A binder for this helix-turn-helix domain-containing protein from Streptococcus suis has to match a long surface of mixed chemistry. Aliphatic and aromatic side chains lie among charges of both signs, on helices and loops alike, so nonpolar patches must be covered without stranding the polar groups beside them.

Target sequence: MALGNKEIMAENIKYFMDKKGVDRNQLCADLDLKYMTVSDWINAKSYPRIDKIELLANYFGVSKSDLVEPRNSPTKEHPSTIDLSNLRERVVLFDGKPLSDEDVEKITKIIELSLEVSASEDK

Starting binder: GPPPEDEMSEEEQEEYIERVRIERIQELLLILLIRALSSPSSGALPRVISLIRRLIRIIRAGRSGGSSRRSRRRRMRLLDEIAREVARLLRALQ

Backbone model:
């Protein structure tokens, strides 16, 4: 049976509170939140705003994906992130041969489009 | 009680969740791309590029198209398909 967005968020908040060993009172004190606001999130009565999701993620030391997606989501199978700044240096030749110009152009365009989408979310 | 100014509407929730999922899949695809480039004999590179192109099409459709709930549900279903294939490839290229 599929959970709704509020229920998924509530279950994730409770899970990470348990892992961190904090209850509602401590969470409210640590993050300067009102008890009823947190209570509404935990009871799946409301969904936190984006700034609160980011606050919770930072507090628990997890990603936004860990809070908004079901715990069995395929996107949670790999916790790593990657630094794109040195990607060209990391594309090291497998057998000492350079990638073809065509392959490099395709890869570069795909990466540029990915970065363009990320940069444009400010709009 | 007061108006729910601190509450996201269902539409805002779904839009945010879609954005977060796209960002996560994008990260995983870049990891896959690097692994495929480091092991060309695996033959995975064309599959990874195809998945990246599918993701870009979904992103563009969401930016230029109407934001109906049916359109978003379609995109989320396609994102789930990509995520499952990404997870499979990540396991295969360990």
């Amino acid at each position: 049976m599929a959970l709704g967005n509020k229920e998924i968020m509530a279950e994730n908040i409770k899970y990470f509170m348990d892992k961190k060993g904090v209850d509602r009172n401590q969470l409210c004190a640590d993050l300067d939140l009102k008890y009823m606001t947190v209570s509404d999130w935990i009871n799946a009565k409301s969904y936190p705003r984006i700034d609160k999701i980011e606050l919770l993620a930072n507090y628990f030391g997890v990603s936004k994906s860990d809070l908004v997606e079901p715990r069995n989501s395929p996107t949670k199978e790999h916790p790593s992130t990657i630094d794109l700044s040195n990607l060209r240096e990391r594309v090291v030749l497998f057998d000492g041969k350079p990638l073809s110009d065509e392959d490099v152009e395709k890869i570069t365009k795909i990466i540029e489009l990915s970065l363009e989408v990320s940069a444009s979310e400010d709009k | 009680g007061p108006p729910p100014e601190d509450e996201m509407s269902e539409e805002e929730q779904e839009e945010y969740i879609e954005r977060v999922r796209i960002e996560r899949i994008q990260e995983l695809l870049l990891i896959l791309l690097i692994r495929a480039l480091s092991s060309p004999s695996s033959g995975a590179l064309p599959r990874v590029i195809s998945l990246i192109r599918r993701l870009i099409r979904i992103i563009r459709a969401g930016r230029s198209g109407g934001s109906s709930r049916r359109s978003r549900r379609r995109r989320m279903r396609l994102l789930d398909e990509i995520a499952r294939e990404v997870a499979r490839l990540l396991r295969a290229l360990q």

All structures and changes in binding described here come from computation, and none has been measured.

The starting binder has three helices. Its N-terminal loop lies along target residues Ser46 to Ile50, and its long first helix runs past target Lys64, Val68 and Glu69 toward Ile107 and Ile111. Helix 2 meets the target near Val117, and helix 3 meets the target loop from Pro74 to His78. Each round mutates the parent, meaning the best design so far.

Round 1 makes p.Ser38Ala, and predicted binding is about the same. Serine and alanine at this helix 1 position both only graze target Phe94, so the hydroxyl seems to contribute little. Hydrogen bonds to target Arg49 and Ser118 disappear elsewhere at no evident cost. The parent is kept.

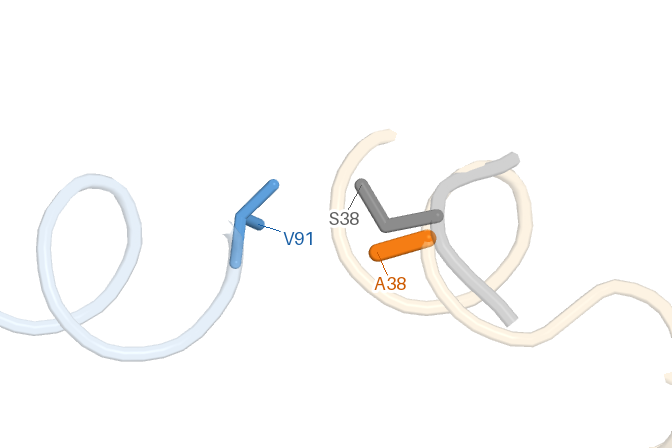
The p.Ser38Ala site, with the old binder laid onto the new pose, the old side chain in gray, the new one in orange and target Val91 in blue. Here and below, any dashes link polar atoms that lie close in one sampled model; the text follows the consensus of the predictions, so the two can differ.

Round 2, p.Gln13Tyr + p.Arg24Tyr + p.Ala87Phe, leaves computed binding essentially level. In helix 1, Tyr13 keeps glutamine's contact with target Tyr47 and adds Asn5, Met9 and Val68, while Tyr24 loses arginine's hydrogen bond to the backbone of target His78. Phe87 in helix 3 rests on target Thr75. The binder shifts and gives up hydrogen bonds to target Ser114 and Ser118, so gains and losses may cancel. Nothing is carried forward.

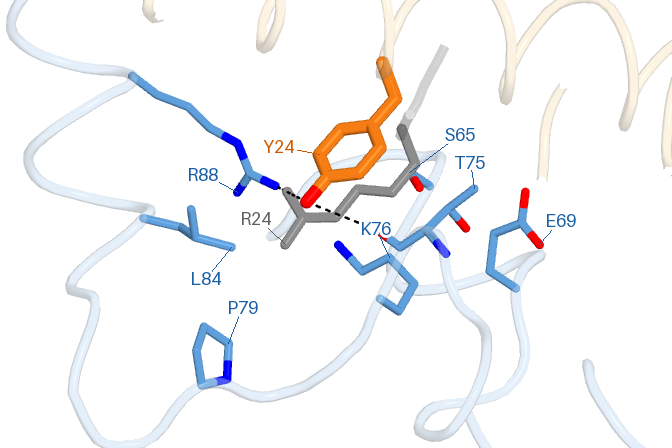
The p.Arg24Tyr site, with target residues including Ser65, Glu69 and Thr75.

In round 3, p.Met8Tyr is predicted to impair binding. Met8, in the binder's N-terminal loop, lies against target Tyr47 through Ile50 and forms a main-chain hydrogen bond with Tyr47. Tyrosine loses that bond and the Ile50 contact. A flexible, unbranched side chain probably fits here in a way that a rigid ring cannot, and methionine stays.

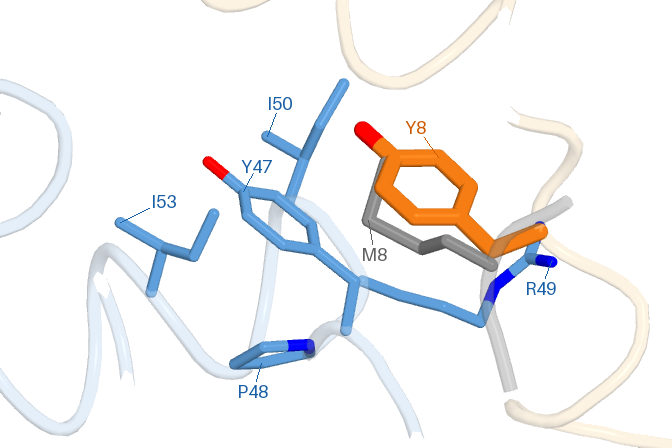
The p.Met8Tyr site beside target Tyr47, Pro48, Arg49, Ile50 and Ile53.

Round 4 brings p.Glu7Val + p.Pro40Lys, with little change in predicted binding. Val7 gives up glutamate's salt bridge to target Lys6, and Lys40 loses proline's contact with target Phe94. The binder settles a little differently, and neither loop contact appears essential. The parent stands.

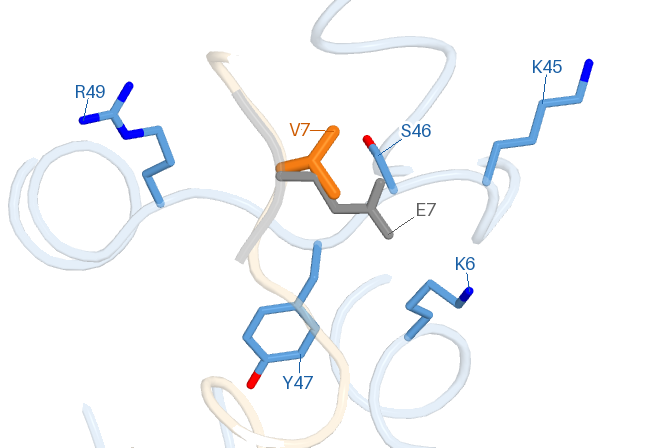
The p.Glu7Val site, with target Lys6, Ser46, Tyr47 and Arg49.

With p.Met8Tyr + p.Glu27Asp + p.Arg91His in round 5, computed binding goes down sharply. The mutant cannot be placed reliably on the target, so its contacts are unknown. In the parent, Arg91 of helix 3 pairs with target Glu77, while Glu27 of helix 1 has no lasting partner. Losing that salt bridge may compound the cost of Tyr8, but the effects cannot be separated. All three are dropped.

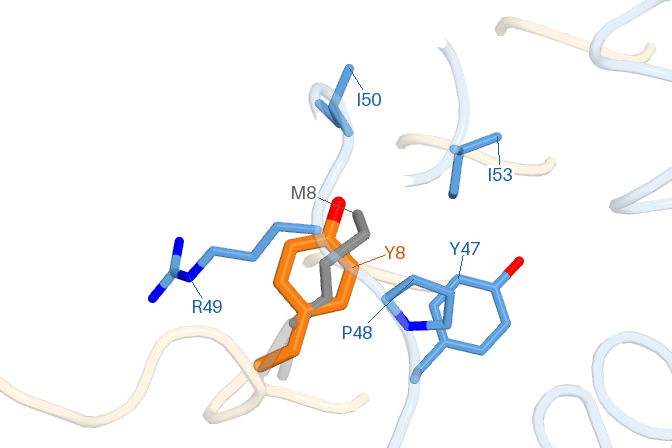
The p.Met8Tyr site, drawn with target Tyr47 through Ile50 and Ile53.

Predicted binding is far weaker after round 6, p.Ile17Leu + p.Val20Glu + p.Leu30Ala. Again no trustworthy arrangement emerges. Along the parent's first helix, Ile17 touches target Asn5, Val20 sits against target Lys64, Ser65 and Val68, and Leu30 meets target Ile82, Leu84 and Ile111. Burying a carboxylate and shrinking a leucine are both plausible costs, and the parent is retained.

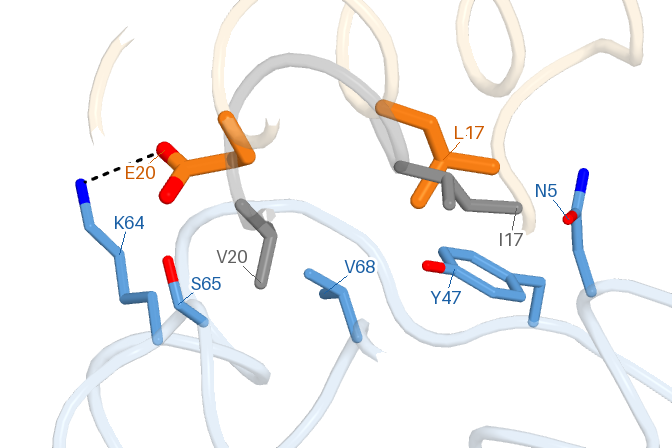
The p.Val20Glu and p.Ile17Leu sites, with target Asn5, Tyr47, Lys64, Ser65 and Val68.

Round 7, p.Asp6Pro + p.Ile25Tyr + p.Ile34Val, is predicted to improve binding. Where Ile25 of helix 1 hardly reaches target Thr75, tyrosine lies against it and hydrogen-bonds to target Glu69. In the binder's loop, Pro6 takes over from Glu7 a backbone hydrogen bond to target Arg49, and Val34 preserves the helix 1 contact with target Leu87. The binder moves, and its Arg24 lets go of target Thr75. Tyrosine's reach and hydroxyl offer an attractive explanation, though no mutation is tested alone. All three enter the new parent.

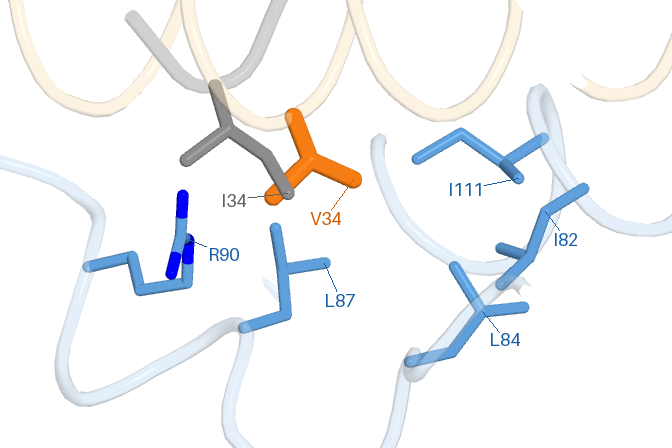
The p.Ile34Val site among target Ile82, Leu84, Leu87, Arg90 and Ile111.

Round 8 makes p.Gln13Asn, and the design is predicted to bind much worse. The shorter amide still touches target Tyr47 and even gains a hydrogen bond to target Asn5. The binder's position changes, but the contacts do not explain so large a loss. The mutation is discarded.

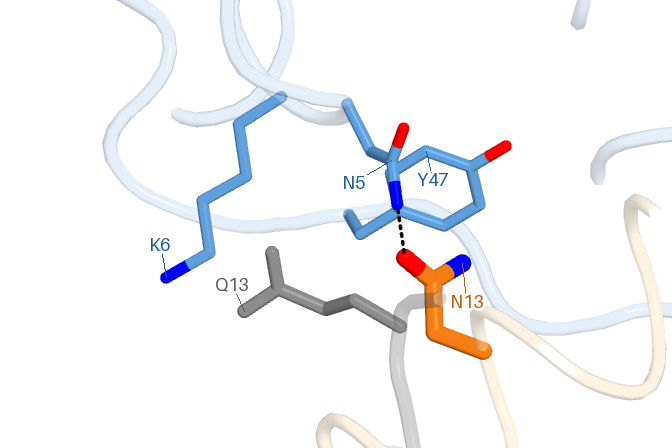
The p.Gln13Asn site near target Asn5, Lys6 and Tyr47.

In round 9, p.Tyr25Gln + p.Gln26Trp + p.Val86His is predicted to diminish binding. Gln25 holds neither target Glu69 nor Thr75, which fits a useful role for the tyrosine. Trp26 in helix 1 and His86 in helix 3 lose the faint contacts of their predecessors, so their added bulk finds no partner. The parent remains.

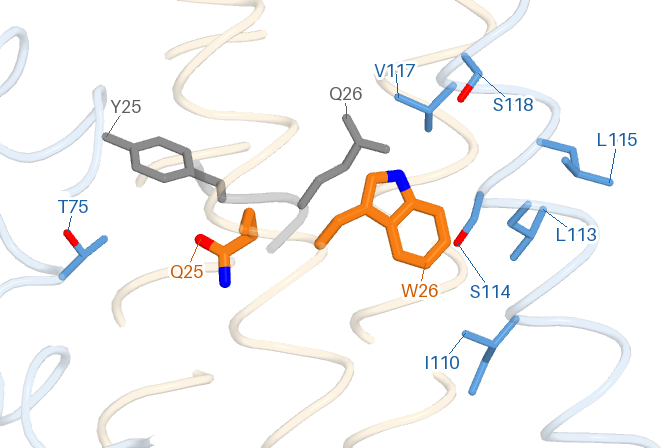
The p.Gln26Trp and p.Tyr25Gln sites, with target residues including Thr75, Ser114 and Leu115.

Round 10 combines p.Ile22Lys + p.Leu30Ile + p.Val86Gln, and computed binding goes down. Binder position 22 stays off the interface, Ile30 keeps the contact with target Ile111, and Gln86 loses a light touch on target Thr75. As the binder moves, its Arg24 pairs with target Glu69 while its Tyr25 disengages from Glu69 and Thr75. That indirect loss may matter, and the set is not kept.

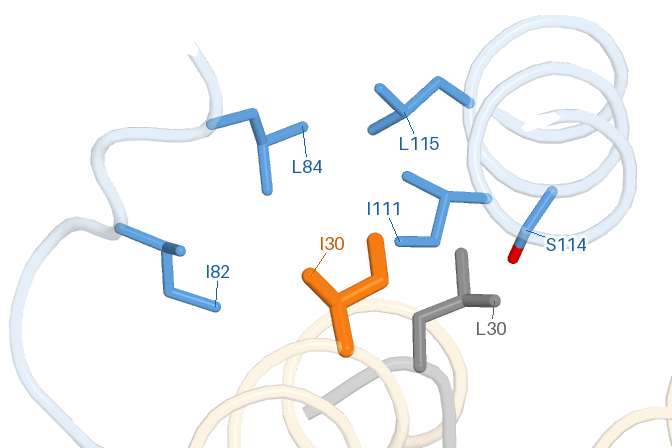
The p.Leu30Ile site, with target Ile82, Leu84, Ile111, Ser114 and Leu115.

Predicted binding holds steady in round 11 with p.Leu33Phe + p.Ser39Phe + p.Arg63Phe. Phe33 adds target Ile107 to leucine's contact with Ile111, Phe63 gives helix 2 a hold on target Val117 and Glu121, and Phe39 in the loop finds nothing. Binder Glu5 also comes close to target Asp51, and their repulsion could offset the extra nonpolar contact. The parent is unchanged.

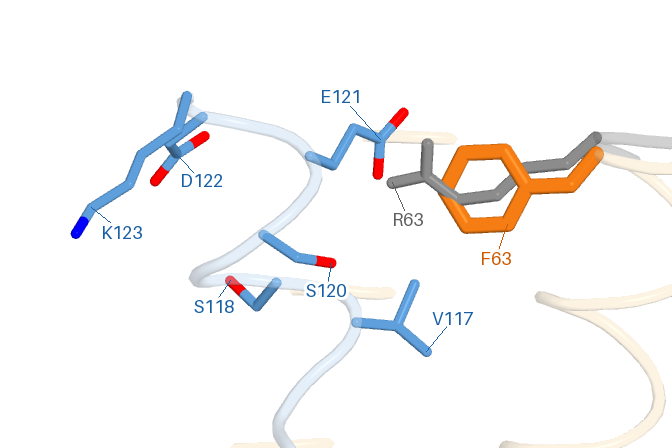
The p.Arg63Phe site, with target residues including Val117, Ser118 and Glu121.

Round 12, p.Ile31Val + p.Leu33Tyr + p.Leu90Arg, gives weaker predicted binding. The smaller Val31 no longer reaches target Pro79 and Ile82, and Tyr33 trades target Ile111 for a glancing contact with Ile110. In helix 3, Arg90 leaves target His78 and hydrogen-bonds to the backbone of target Thr75. The polar gain apparently fails to repay the lost packing, and these mutations are set aside.

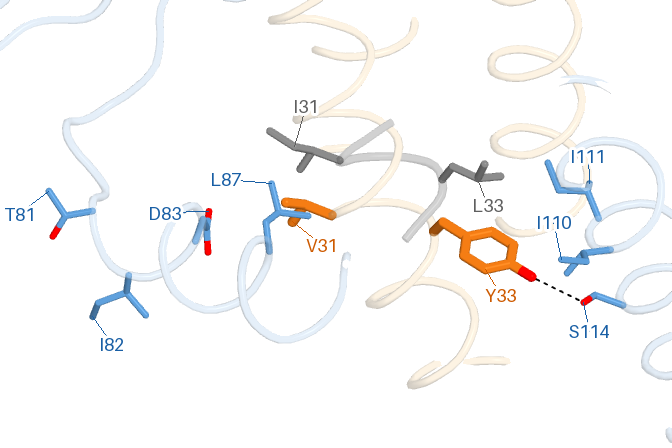
The p.Ile31Val and p.Leu33Tyr sites, with target residues including Ile82, Ile110 and Ile111.

Round 13 makes p.Leu37Arg, and computed binding goes up. Near the end of helix 1, leucine only brushes target Arg90, Phe94 and Ile107, whereas arginine lies against target Ser114 in a shifted complex. It also sits near the positive charge of target Arg90, which should be unfavorable, so the contacts explain the gain poorly. A long polar side chain may simply suit this loosely packed spot. Arg37 joins the parent.

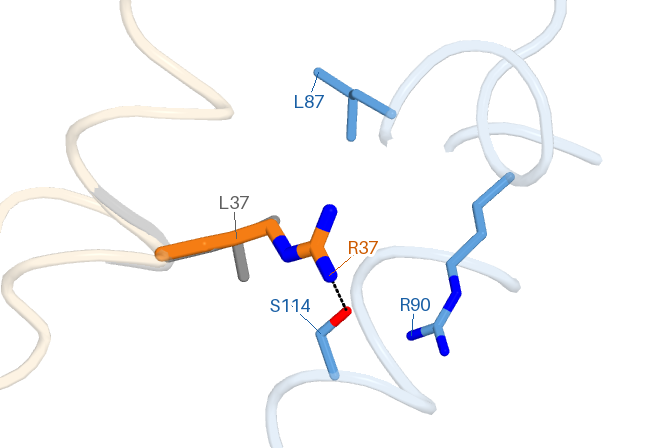
The p.Leu37Arg site, with the old binder laid onto the new pose, near target Leu87, Arg90 and Ser114.

In round 14, p.Gln13Ile + p.Ala87Gly is predicted to boost binding. Ile13 contacts target Asn5 as well as Tyr47, while Gly87 loosens the helix 3 contact with target Pro74. The binder readjusts, bringing its Leu30 against target Ile111. A compact nonpolar residue may fit position 13 better than an amide, although tyrosine's broader contacts bring no net gain in round 2 and the glycine could contribute here. Both mutations are carried forward.

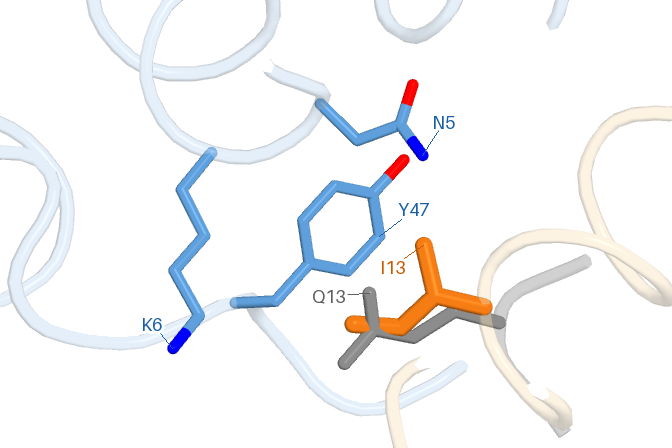
The p.Gln13Ile site near target Asn5, Lys6 and Tyr47.

Round 15, p.Arg63Ser + p.Val86Gly, is predicted to impair binding severely. Neither residue at binder position 63 holds the target, but Gly86 loses valine's contact with target Thr75, and binder Tyr25 no longer rests against target Glu69. Since glycine removes packing and, next to Gly87, may destabilize helix 3, it is the likelier cause. Neither mutation is kept.

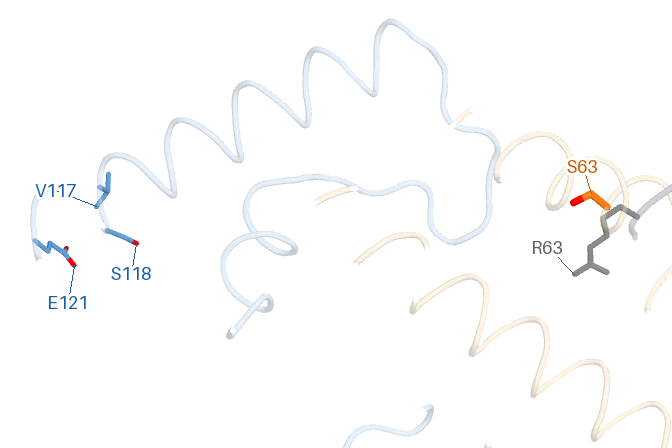
The p.Arg63Ser site, with target Val117, Ser118 and Glu121.

With p.Val20Leu + p.Glu27Val + p.Arg84Gln, round 16 yields far weaker predicted binding. Leu20 still meets target Lys64 and Val68, Val27 reaches target Arg88, and Gln84 stays on target Pro74. However, the binder is displaced, its Glu23 loses the salt bridge to target Lys64, and its Tyr25 loses packing against target Glu69. The larger leucine may wedge helix 1 out of place, though it is not tested alone. The parent stays.

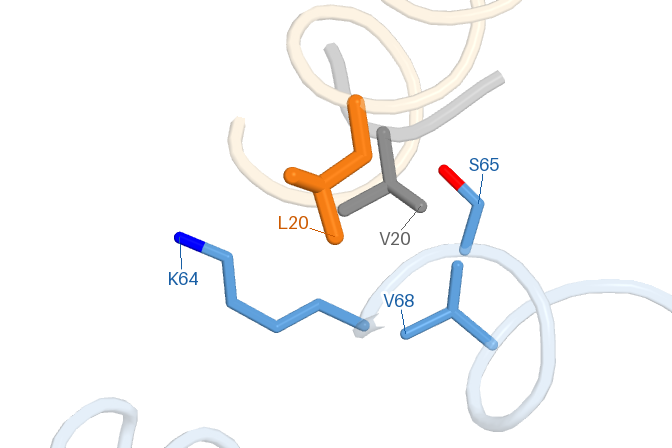
The p.Val20Leu site beside target Lys64, Ser65 and Val68.

Round 17 makes p.Arg60His, with no appreciable effect on computed binding. This helix 2 arginine only skims target Val117, and histidine makes no persistent contact, so there seems little to lose. The mutation is not adopted.

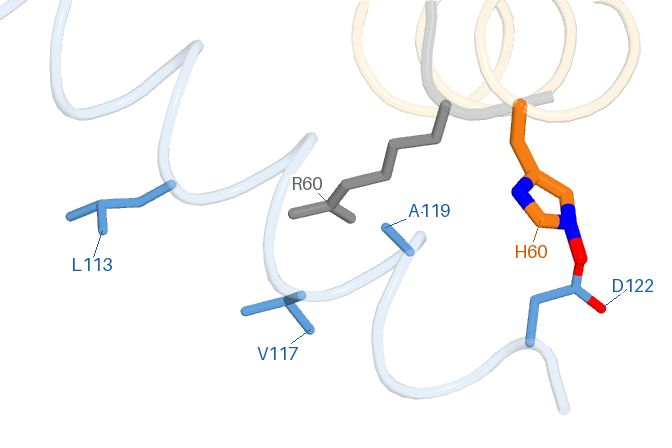
The p.Arg60His site, with target Leu113, Val117, Ala119 and Asp122.

The round 18 design, p.Leu28Thr + p.Ile59Tyr, is predicted to bind worse. Leu28 in helix 1 covers target Thr75, whereas the shorter, more polar threonine merely grazes target Pro79. Binder position 59 has no stable contact before or after, which points toward the lost leucine. A new hydrogen bond from binder Arg24 to target Ser63 does not appear to compensate, and the parent is retained.

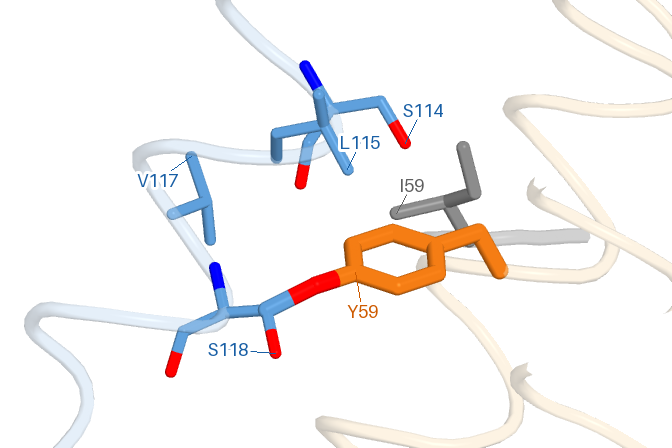
The p.Ile59Tyr site, with target Ser114, Leu115, Val117 and Ser118.

Round 19, p.Arg35His + p.Arg63Leu, leaves predicted binding much as it is. His35 in helix 1 loses arginine's contact with target Phe94, and Leu63 just reaches target Asp101 as the binder repositions. The Phe94 contact again looks dispensable, and the parent stands.

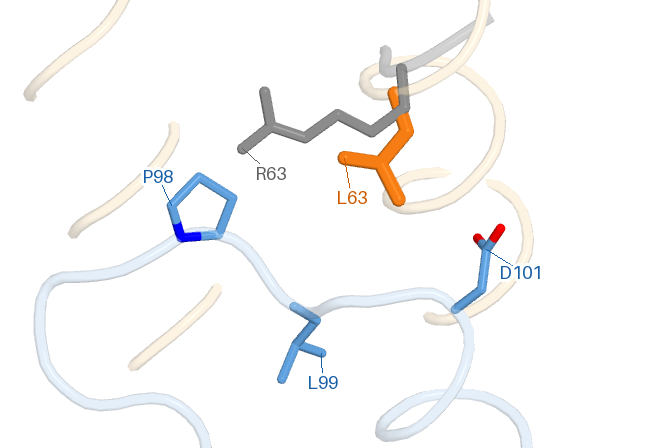
The p.Arg63Leu site, with the old binder laid onto the new pose, near target Pro98, Leu99 and Asp101.

The best design overall comes from round 14 and carries p.Asp6Pro + p.Gln13Ile + p.Ile25Tyr + p.Ile34Val + p.Leu37Arg + p.Ala87Gly. Its predicted binding is far stronger than that of the starting binder, and its interface is modelled with confidence.

Final binder: GPPPEPEMSEEEIEEYIERVRIERYQELLLILLVRARSSPSSGALPRVISLIRRLIRIIRAGRSGGSSRRSRRRRMRLLDEIAREVGRLLRALQ

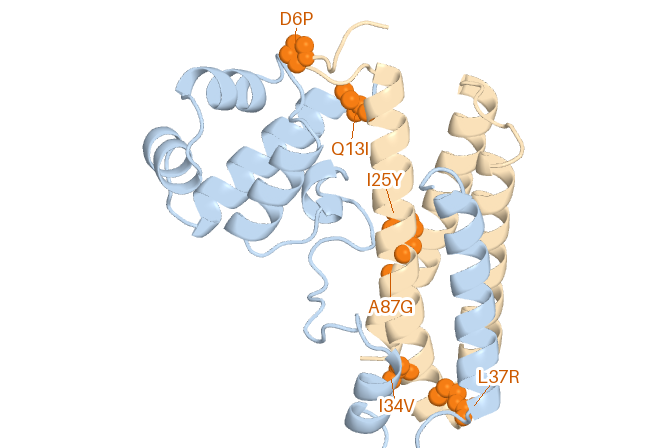
The whole final complex, with the target in pale blue, the binder in pale orange and side chains that differ from the start as orange spheres.

The predictions favor an interface carried by helix 1 and the loop before it. Around target Tyr47, Ile50 and Asn5, they favor flexible Met8 and nonpolar Ile13 on the binder, accompanied by Tyr16 and Ile17. Along target Lys64 to Glu69, the preferred arrangement is a small nonpolar Val20, salt bridges from binder Glu23 to target Lys64 and from binder Arg21 to target Glu69, and a Tyr25 that also reaches Glu69. Binder Tyr16, Arg21 and Glu23 are never mutated, so their roles rest on modelled contacts.

Farther along, the predictions favor aliphatic side chains at binder positions 28, 30, 31 and 33, facing target Thr75, Leu84, Leu87, Ile107 and Ile111, and arginine over leucine at 37. Helix 3 appears to need Val86 against target Thr75, since every set that replaces it lowers computed binding. Much of this evidence comes from combined mutations and is correspondingly tentative.

The clearest substitutions to avoid in the binder are tyrosine at 8 and asparagine at 13, each predicted to weaken binding on its own. The predictions also caution against charge or added bulk at 20, replacement of Glu27, and shorter side chains along the aliphatic stretch. They show little reward for extra contact near target Val117 and little penalty for losing it at Phe94, and they favor keeping the central packing over trading it for a new hydrogen bond.